# Designing an antibody Fv against a DUF3489 domain-containing protein

A surface crowded with charged side chains is an awkward thing to bind, because each buried charge needs a partner to replace the water it loses. This site, on a DUF3489 domain-containing protein from Alphaproteobacteria, mixes arginines, acidic residues and a few nonpolar groups across helices and loops. The structures and outcomes here are all computed predictions, and real binding may differ.

Target: MAKEPIVSALIKERRNVLARLRDHEAIVCDLKTTLSHMVATLFHLGYYPDGADAQKKPMAAGLFYQGELPRIILTLMRKNPDGLALRTIVEMVCQQKGWETDDTRFNRELRLKISRTLDRQRLKGVVEGVGNEPVGVWRIAPC

Starting Fv: VH: EVQLVESGGGLVKPGGSLRLSCAASGYTSEFYEIHWVRQAPGKGLEWIGYIKYDTEKTHYNEKFKTRFTISVDKAKNSAYLQMNSLRAEDTAVYYCTRDGDNFWTIAYWGQGTLVTVSS VL: DIQMTQSPSSLSASVGDRVTITCRASEDVDGFLAWYQQKPGKVPKLLIYDATKLLTGVPSRFSGTGSGTDYTLTISSLQPEDVATYFCQQEVSYPYTFGQGTKLEIK

Backbone model:
Amino acid sequence: MAKEPIVSALIKERRNVLARLRDHEAIVCDLKTTLSHMVATLFHLGYYPDGADAQKKPMAAGLFYQGELPRIILTLMRKNPDGLALRTIVEMVCQQKGWETDDTRFNRELRLKISRTLDRQRLKGVVEGVGNEPVGVWRIAPC
Amino acid sequence: EVQLVESGGGLVKPGGSLRLSCAASGYTSEFYEIHWVRQAPGKGLEWIGYIKYDTEKTHYNEKFKTRFTISVDKAKNSAYLQMNSLRAEDTAVYYCTRDGDNFWTIAYWGQGTLVTVSS
Amino acid sequence: DIQMTQSPSSLSASVGDRVTITCRASEDVDGFLAWYQQKPGKVPKLLIYDATKLLTGVPSRFSGTGSGTDYTLTISSLQPEDVATYFCQQEVSYPYTFGQGTKLEIK
């Protein structure tokens, strides 16, 4: 039984569309990485991404794409099972991203974002904090 | 546990030079900043600048940038403050300091070393 | 440069008193504010960072509050060992700057 010509055409076109989707997803990933570096550079130069109202933030828009920061942190912590101080996590993230760590406002904003990410991972039972305010070290939770 | 010990202070004539040393011990991370801070007798505190120990990048108070240089010697686990073209108003106790393990605020202070600039 | 102005310059109080020291910045320091204690003949010691966060080992009678340009250090019940000069410091922008100090004495 010959296939319907329209079904064969749709199967072929679906494959073409999926290939283009994968290509565009790669481009989006590259653009997000580029945007992350540009935003960090602007913070380092003292320019804040705020238009008309001179607001202090929005914090960190474009510094990380969805899921990127948790993955970086967990990768670092798995390589360091004895735990890492928050300061060290911040510095290692900057090293991996190629960012400067000598701008006090950038460091604070990044520290806050990393701390919030760690808190969420603690609530999920993925990581634990040793000590109370300030948490001395963070590590992968047992079990 | 973190300990900072300054040395090299003393009497120097105006226009002279002096190098202060800071021996560091007890650190648990490669990521810290050594700051130099001074205190004139009976006066407040004045920030001179810092060096990032791992990258050796520096940042200076512009007031001192042309006369003072901060450096490190990783082999000796030491930091230095080179002071040139000294003036009477540079008379102060000079502190070697370090930021905290979980924050970027100066948290550890050496005992200080006195520099006196006088004819 | 951000100028840090403390009030009062000196203060005399009795043991058990509530003591407040204020620090005003010439520009918004966004909570990048530290408090130091320097006892007579001693080196400065960090008490509070990020305006409100008490360093481990500092007695709980010390607290920090404030935002923007106005910050306060409070000692809820003054003790004899609290005789010192207190400094605020901003670290929001270079150069880092300190207040002129507040000398605290016991009556």

Numbering runs sequentially along each chain rather than following an antibody scheme. Binder residues are marked VH or VL, and unmarked residues belong to the target. Each variant is made from and compared with the reference, the best design so far, which begins as the starting Fv.

## The heavy-chain loops

What happens when CDR-H3 takes the substitution VH W104D? The variant ranks far lower. In the reference, the tryptophan lies against R87, V90, N107 and R111, while with aspartate the model cannot place the Fv reliably. An acid might seem suited to arginines, but it probably cannot replace a broad ring that covers both their long side chains and a valine.

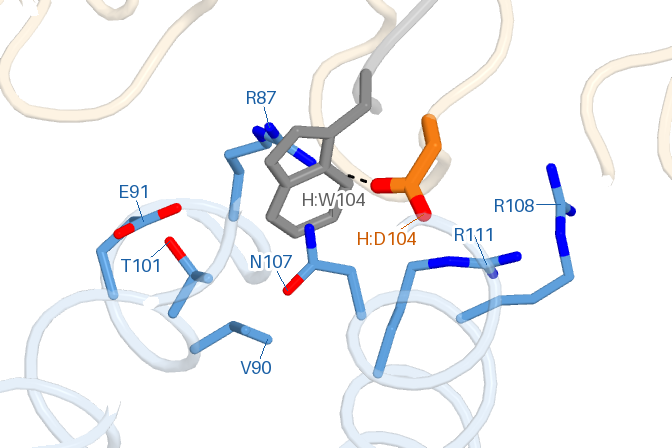
VH W104D near R87, V90, N107 and R111, with the old side chain gray, the new one orange and target residues blue. The close-ups each come from a single predicted structure, whose polar contacts are dashed; a bond that most other predictions lack is treated as absent in the text.

How does VH F31W, in CDR-H1, fare? It ranks lower. The phenylalanine rests on T88, E91 and Q95 along a target helix, and the tryptophan variant has no dependable pose. The larger ring may fit poorly there, though no contacts are available to confirm this.

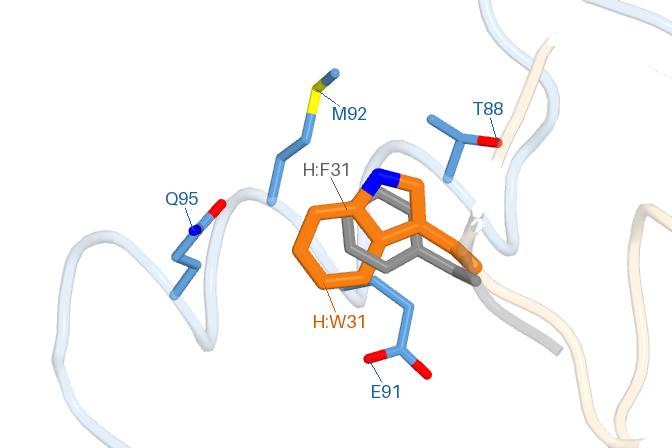
VH F31W with T88, E91, M92 and Q95.

## The light-chain loops and their heavy-chain neighbors

What does VL G31Q do in CDR-L1? The ranking is about the same. Glutamine only grazes R108, as glycine does, so the added side chain appears to find little to do. Elsewhere, VH K57 comes to rest against D102.

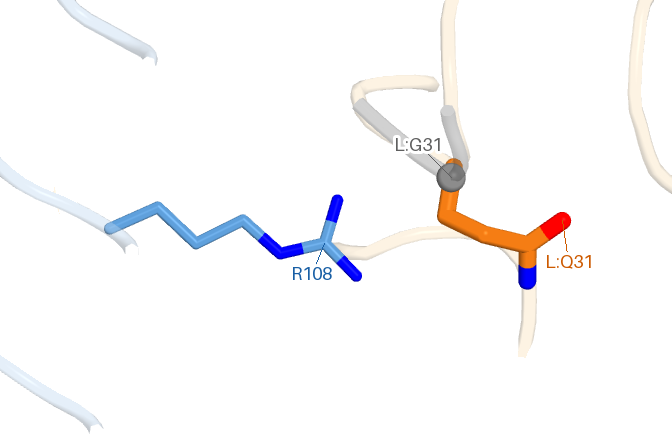
VL G31Q beside R108.

What follows from VH D99A + VL V92P + VL S93N, in CDR-H3 and CDR-L3? This variant ranks about level with the reference. Alanine gives up a salt bridge to R87. Proline, which has no backbone NH, stays against R105 but loses the backbone hydrogen bond to T104. At VL 93, a glancing contact shifts from T104 to R105, and VH K57 again meets D102. The lost bonds seem dispensable, although the combination could hide offsetting effects.

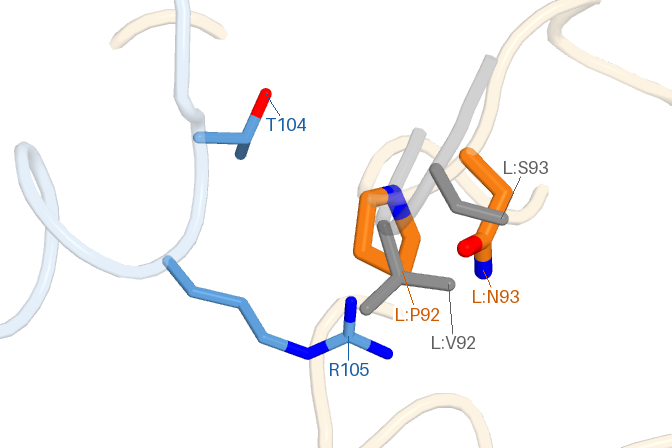
VL V92P + VL S93N with T104 and R105.

How does VH K52S + VH G100W + VL D30Y compare? It ranks lower and yields no trustworthy pose. In the reference, VH K52 in CDR-H2 pairs with E91 despite lying near R87, and VH G100 in CDR-H3 just brushes R87. VL D30 in CDR-L1 forms salt bridges with K56 and R108, plus a backbone hydrogen bond to R108. Lost charge pairing or crowding by the new rings could be responsible, and no one substitution can be blamed.

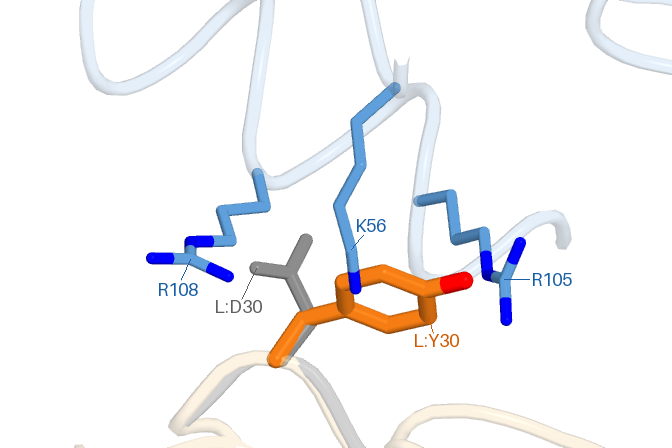
VL D30Y with K56, R105 and R108, the variant overlaid on the reference pose.

What is the effect of VL D28V, in CDR-L1? The ranking hardly moves. The aspartate only skims R105, and valine makes no lasting contact, suggesting a peripheral position. Nearby, VL D30 gains a salt bridge to R105, while VL F32 slips off T104.

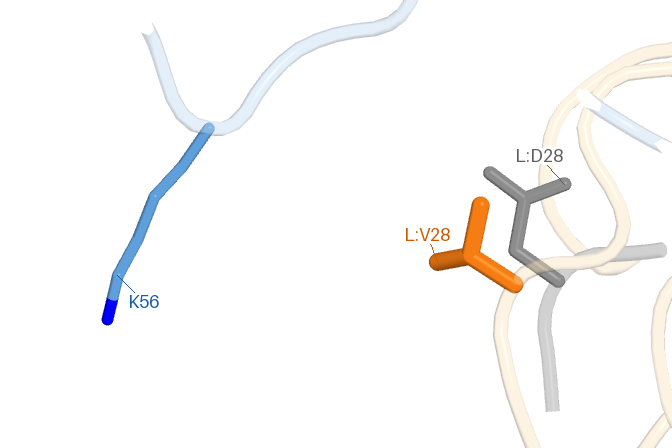
VL D28V with the target's K56.

## Around R87 and P134

What comes of shortening an acid in CDR-H1 with VH E33D? The variant ranks higher and becomes the reference. Both side chains form a salt bridge with R87, so the contacts alone do not explain the gain. Aspartate has one fewer rotatable bond and may hold the same pairing with less loss of freedom.

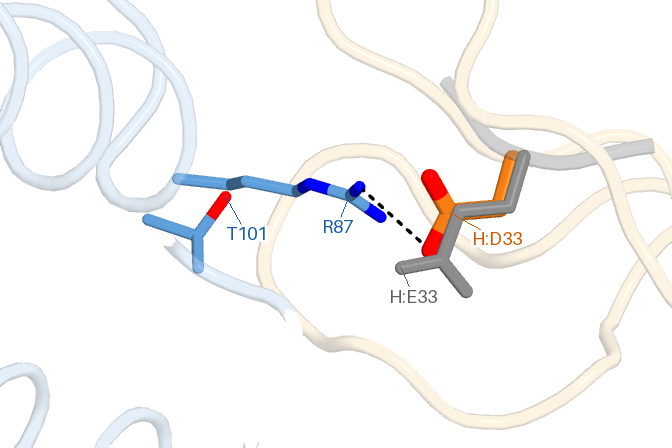
VH E33D with R87 and T101.

What about VH A107Y, in CDR-H3? This ranks higher and is carried forward. Alanine has no steady contact, whereas tyrosine reaches P134 in a target loop. Aromatic faces sit well against proline rings, which plausibly explains the improvement. VH D101 also gains a backbone-to-backbone hydrogen bond with R87.

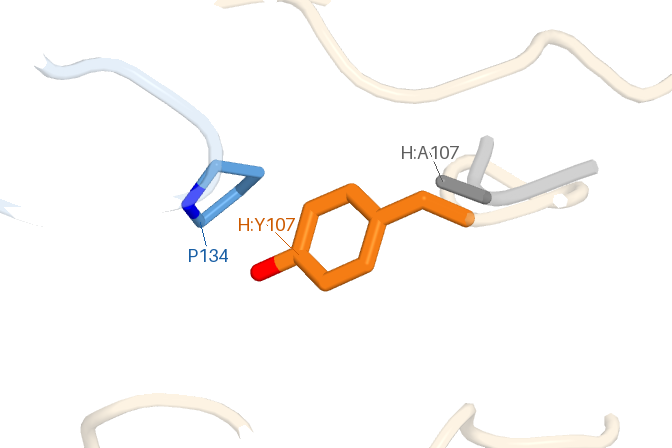
VH A107Y beside P134.

## The T104 and R111 side, and the heavy chain opposite

How does the design respond to VL F32N + VL Y94K + VL Y96F, in CDR-L1 and CDR-L3? It ranks higher, and all three substitutions enter the reference. At VL 32, phenylalanine covers T104, R105 and R108, while asparagine touches only T104. Lysine at VL 94 preserves the hydrogen bond to the backbone of D102, and VL 96 remains in faint contact with T104.

Around them, VL D50 gains a salt bridge to R108, VL D28 a backbone hydrogen bond to R105, and VL V92 packing against R105. VL D30 loses its salt bridges to both arginines, and VH N102 no longer packs against P134. The benefit may lie in this rearrangement, but it cannot be assigned to one substitution.

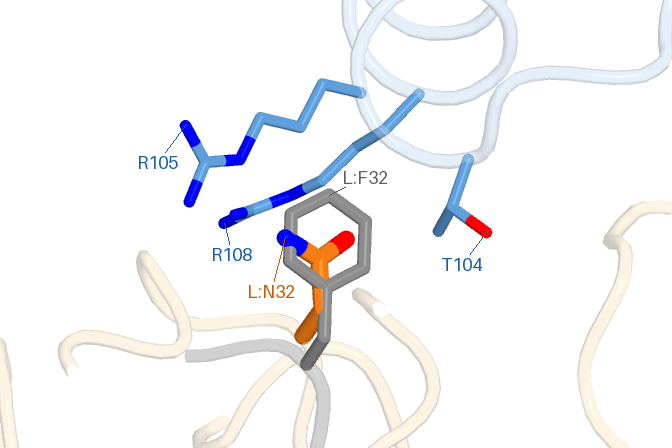
VL F32N with T104, R105 and R108.

Where does VH D33Y + VH Y107A land? It ranks far lower. Tyrosine at VH 33 merely brushes R87 and D102 in place of the salt bridge, and alanine at VH 107 abandons P134. VH K52 also loses a hydrogen bond to T101, VH D101 its backbone bond to P134, and VH W104 its contact with E91. New hydrogen bonds, from the VH F31 backbone to R87 and from VL T56 to the E133 backbone, evidently do not compensate. Undoing the tyrosine at VH 107 probably accounts for part of the drop, so the cost of losing the acid is uncertain.

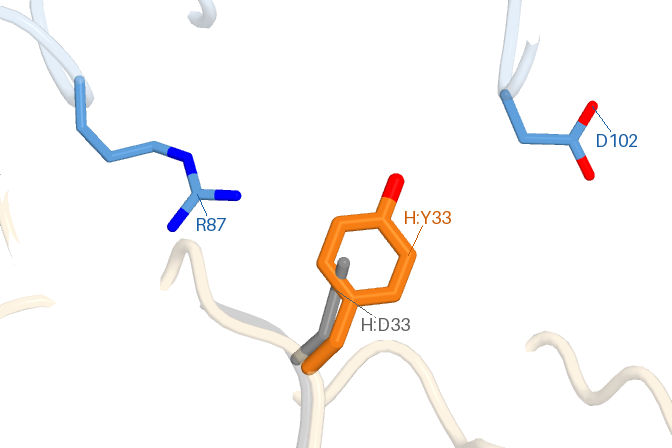
VH D33Y with R87 and D102.

What does VH W104D do in the present reference? It ranks lower. This time the aspartate is modelled forming salt bridges with R87 and R111, replacing the ring's packing against R87, V90, E91, T101 and N107. Several other contacts disappear: VH D101 with P134, VL N32 with T104, and VL Y49 with E133. VL D30 also ends up near the like-charged E109. Even with its charge paired, the small acid seems a poor exchange for the ring's surface.

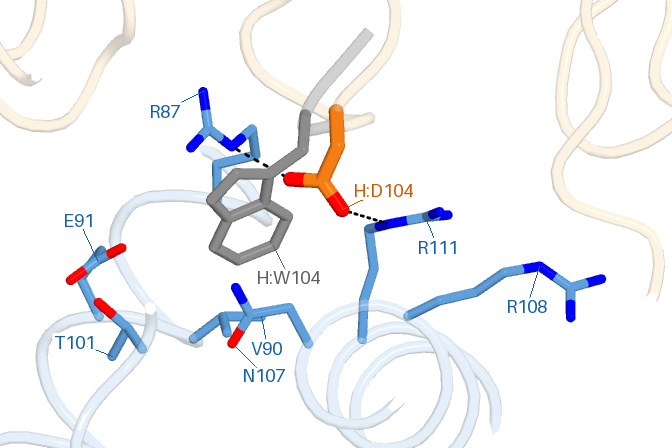
VH W104D with R87, V90, E91, T101, N107 and R111.

How does VL K53R, in CDR-L2, compare? Its rank is essentially unchanged. Either residue puts a positive charge close to R111, so any repulsion presumably persists.

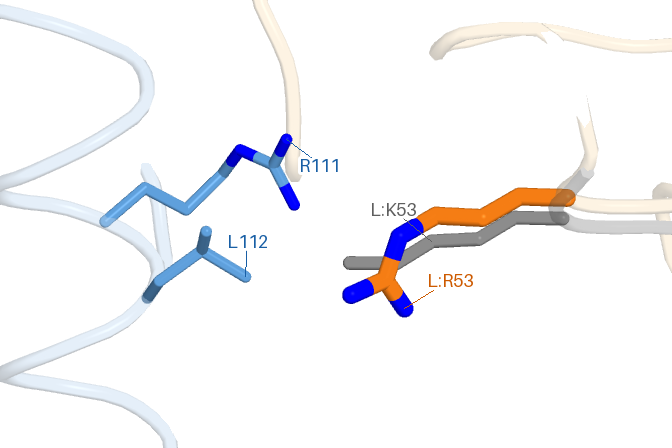
VL K53R with R111 and L112.

What results from VH D99S + VL N32Q, in CDR-H3 and CDR-L1? The pair ranks higher and is kept. Serine replaces a salt bridge to R87 with a hydrogen bond, which may suffice because VH D33 already supplies a countercharge. Glutamine reaches farther than asparagine, hydrogen-bonding to the T104 backbone and lying against R108.

T104 also gains a backbone hydrogen bond from VL V92 and packing from VL F96, while losing a backbone bond with VL E91. VH W104 loses contact with the target's E91, and VL D30 approaches E109. Either substitution, or both, could drive the improvement.

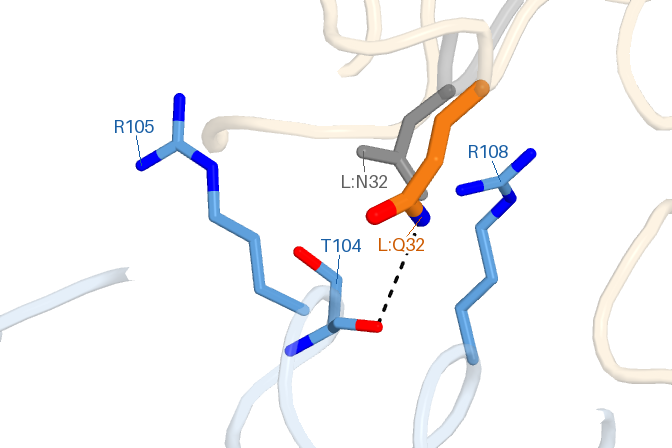
VL N32Q with T104, R105 and R108.

What happens with VH D33T + VH F103P + VL D50P? The variant ranks far lower, and its pose is unresolved. In the reference, VH D33 pairs with R87, VH F103 in CDR-H3 lies against R111, E133 and P134, and VL D50 in CDR-L2 pairs with R108 and R111. Removing both acids and the ring plausibly strips away key interactions, and the prolines may distort their loops. The individual costs cannot be separated.

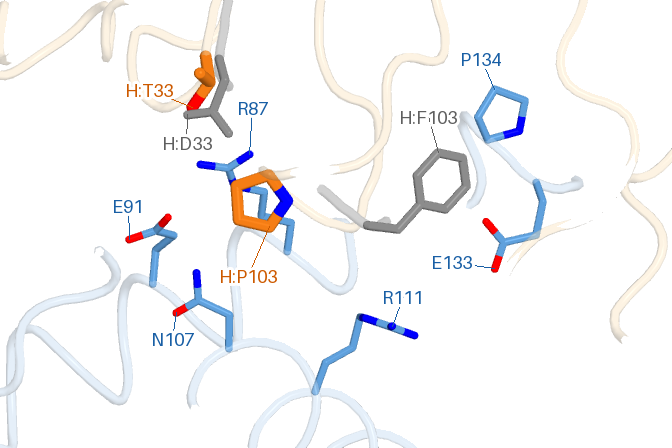
VH F103P + VH D33T with R87, R111, E133 and P134, the variant overlaid on the reference pose.

## The resulting interface

The best design carries VH E33D + VH D99S + VH A107Y + VL F32Q + VL Y94K + VL Y96F. It ranks far higher than the start, and its interface is predicted with confidence.

Final Fv: VH: EVQLVESGGGLVKPGGSLRLSCAASGYTSEFYDIHWVRQAPGKGLEWIGYIKYDTEKTHYNEKFKTRFTISVDKAKNSAYLQMNSLRAEDTAVYYCTRSGDNFWTIYYWGQGTLVTVSS VL: DIQMTQSPSSLSASVGDRVTITCRASEDVDGQLAWYQQKPGKVPKLLIYDATKLLTGVPSRFSGTGSGTDYTLTISSLQPEDVATYFCQQEVSKPFTFGQGTKLEIK

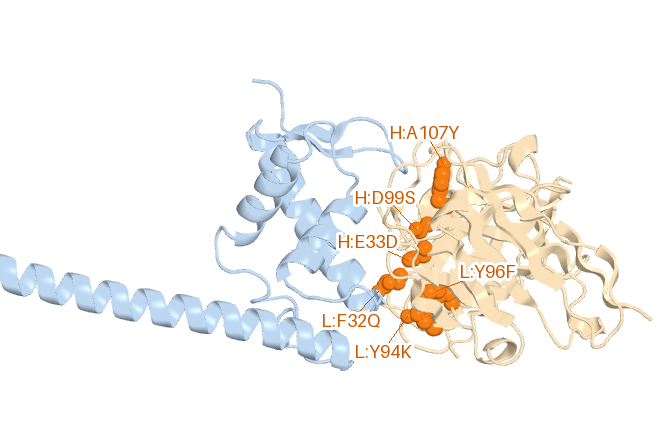
The final complex, with the target pale blue, the binder pale orange and side chains that differ from the start as orange spheres.

## What this target wants

The predictions favor aromatic packing alongside well-placed acids. The clearest evidence is for tryptophan at VH 104 across R87, V90, N107 and R111, aspartate at VH 33 paired with R87, and tyrosine at VH 107 against P134. Phenylalanine is preferred to tryptophan at VH 31.

Support from combined substitutions is less certain. It favors keeping VH F103 against P134, VL D50 facing R108 and R111, and VH K52 paired with E91. It also favors neutral hydrogen-bonding residues, with serine at VH 99 beside R87 and glutamine at VL 32 reaching the T104 backbone, along with VL K94 and VL F96 near D102 and T104. The changes tried at VL 28, 31 and 53 make little difference.

The predictions argue against trading the central tryptophan for an acid simply because arginines are near, and against combinations that remove both the acid at VH 33 and a ring contacting P134.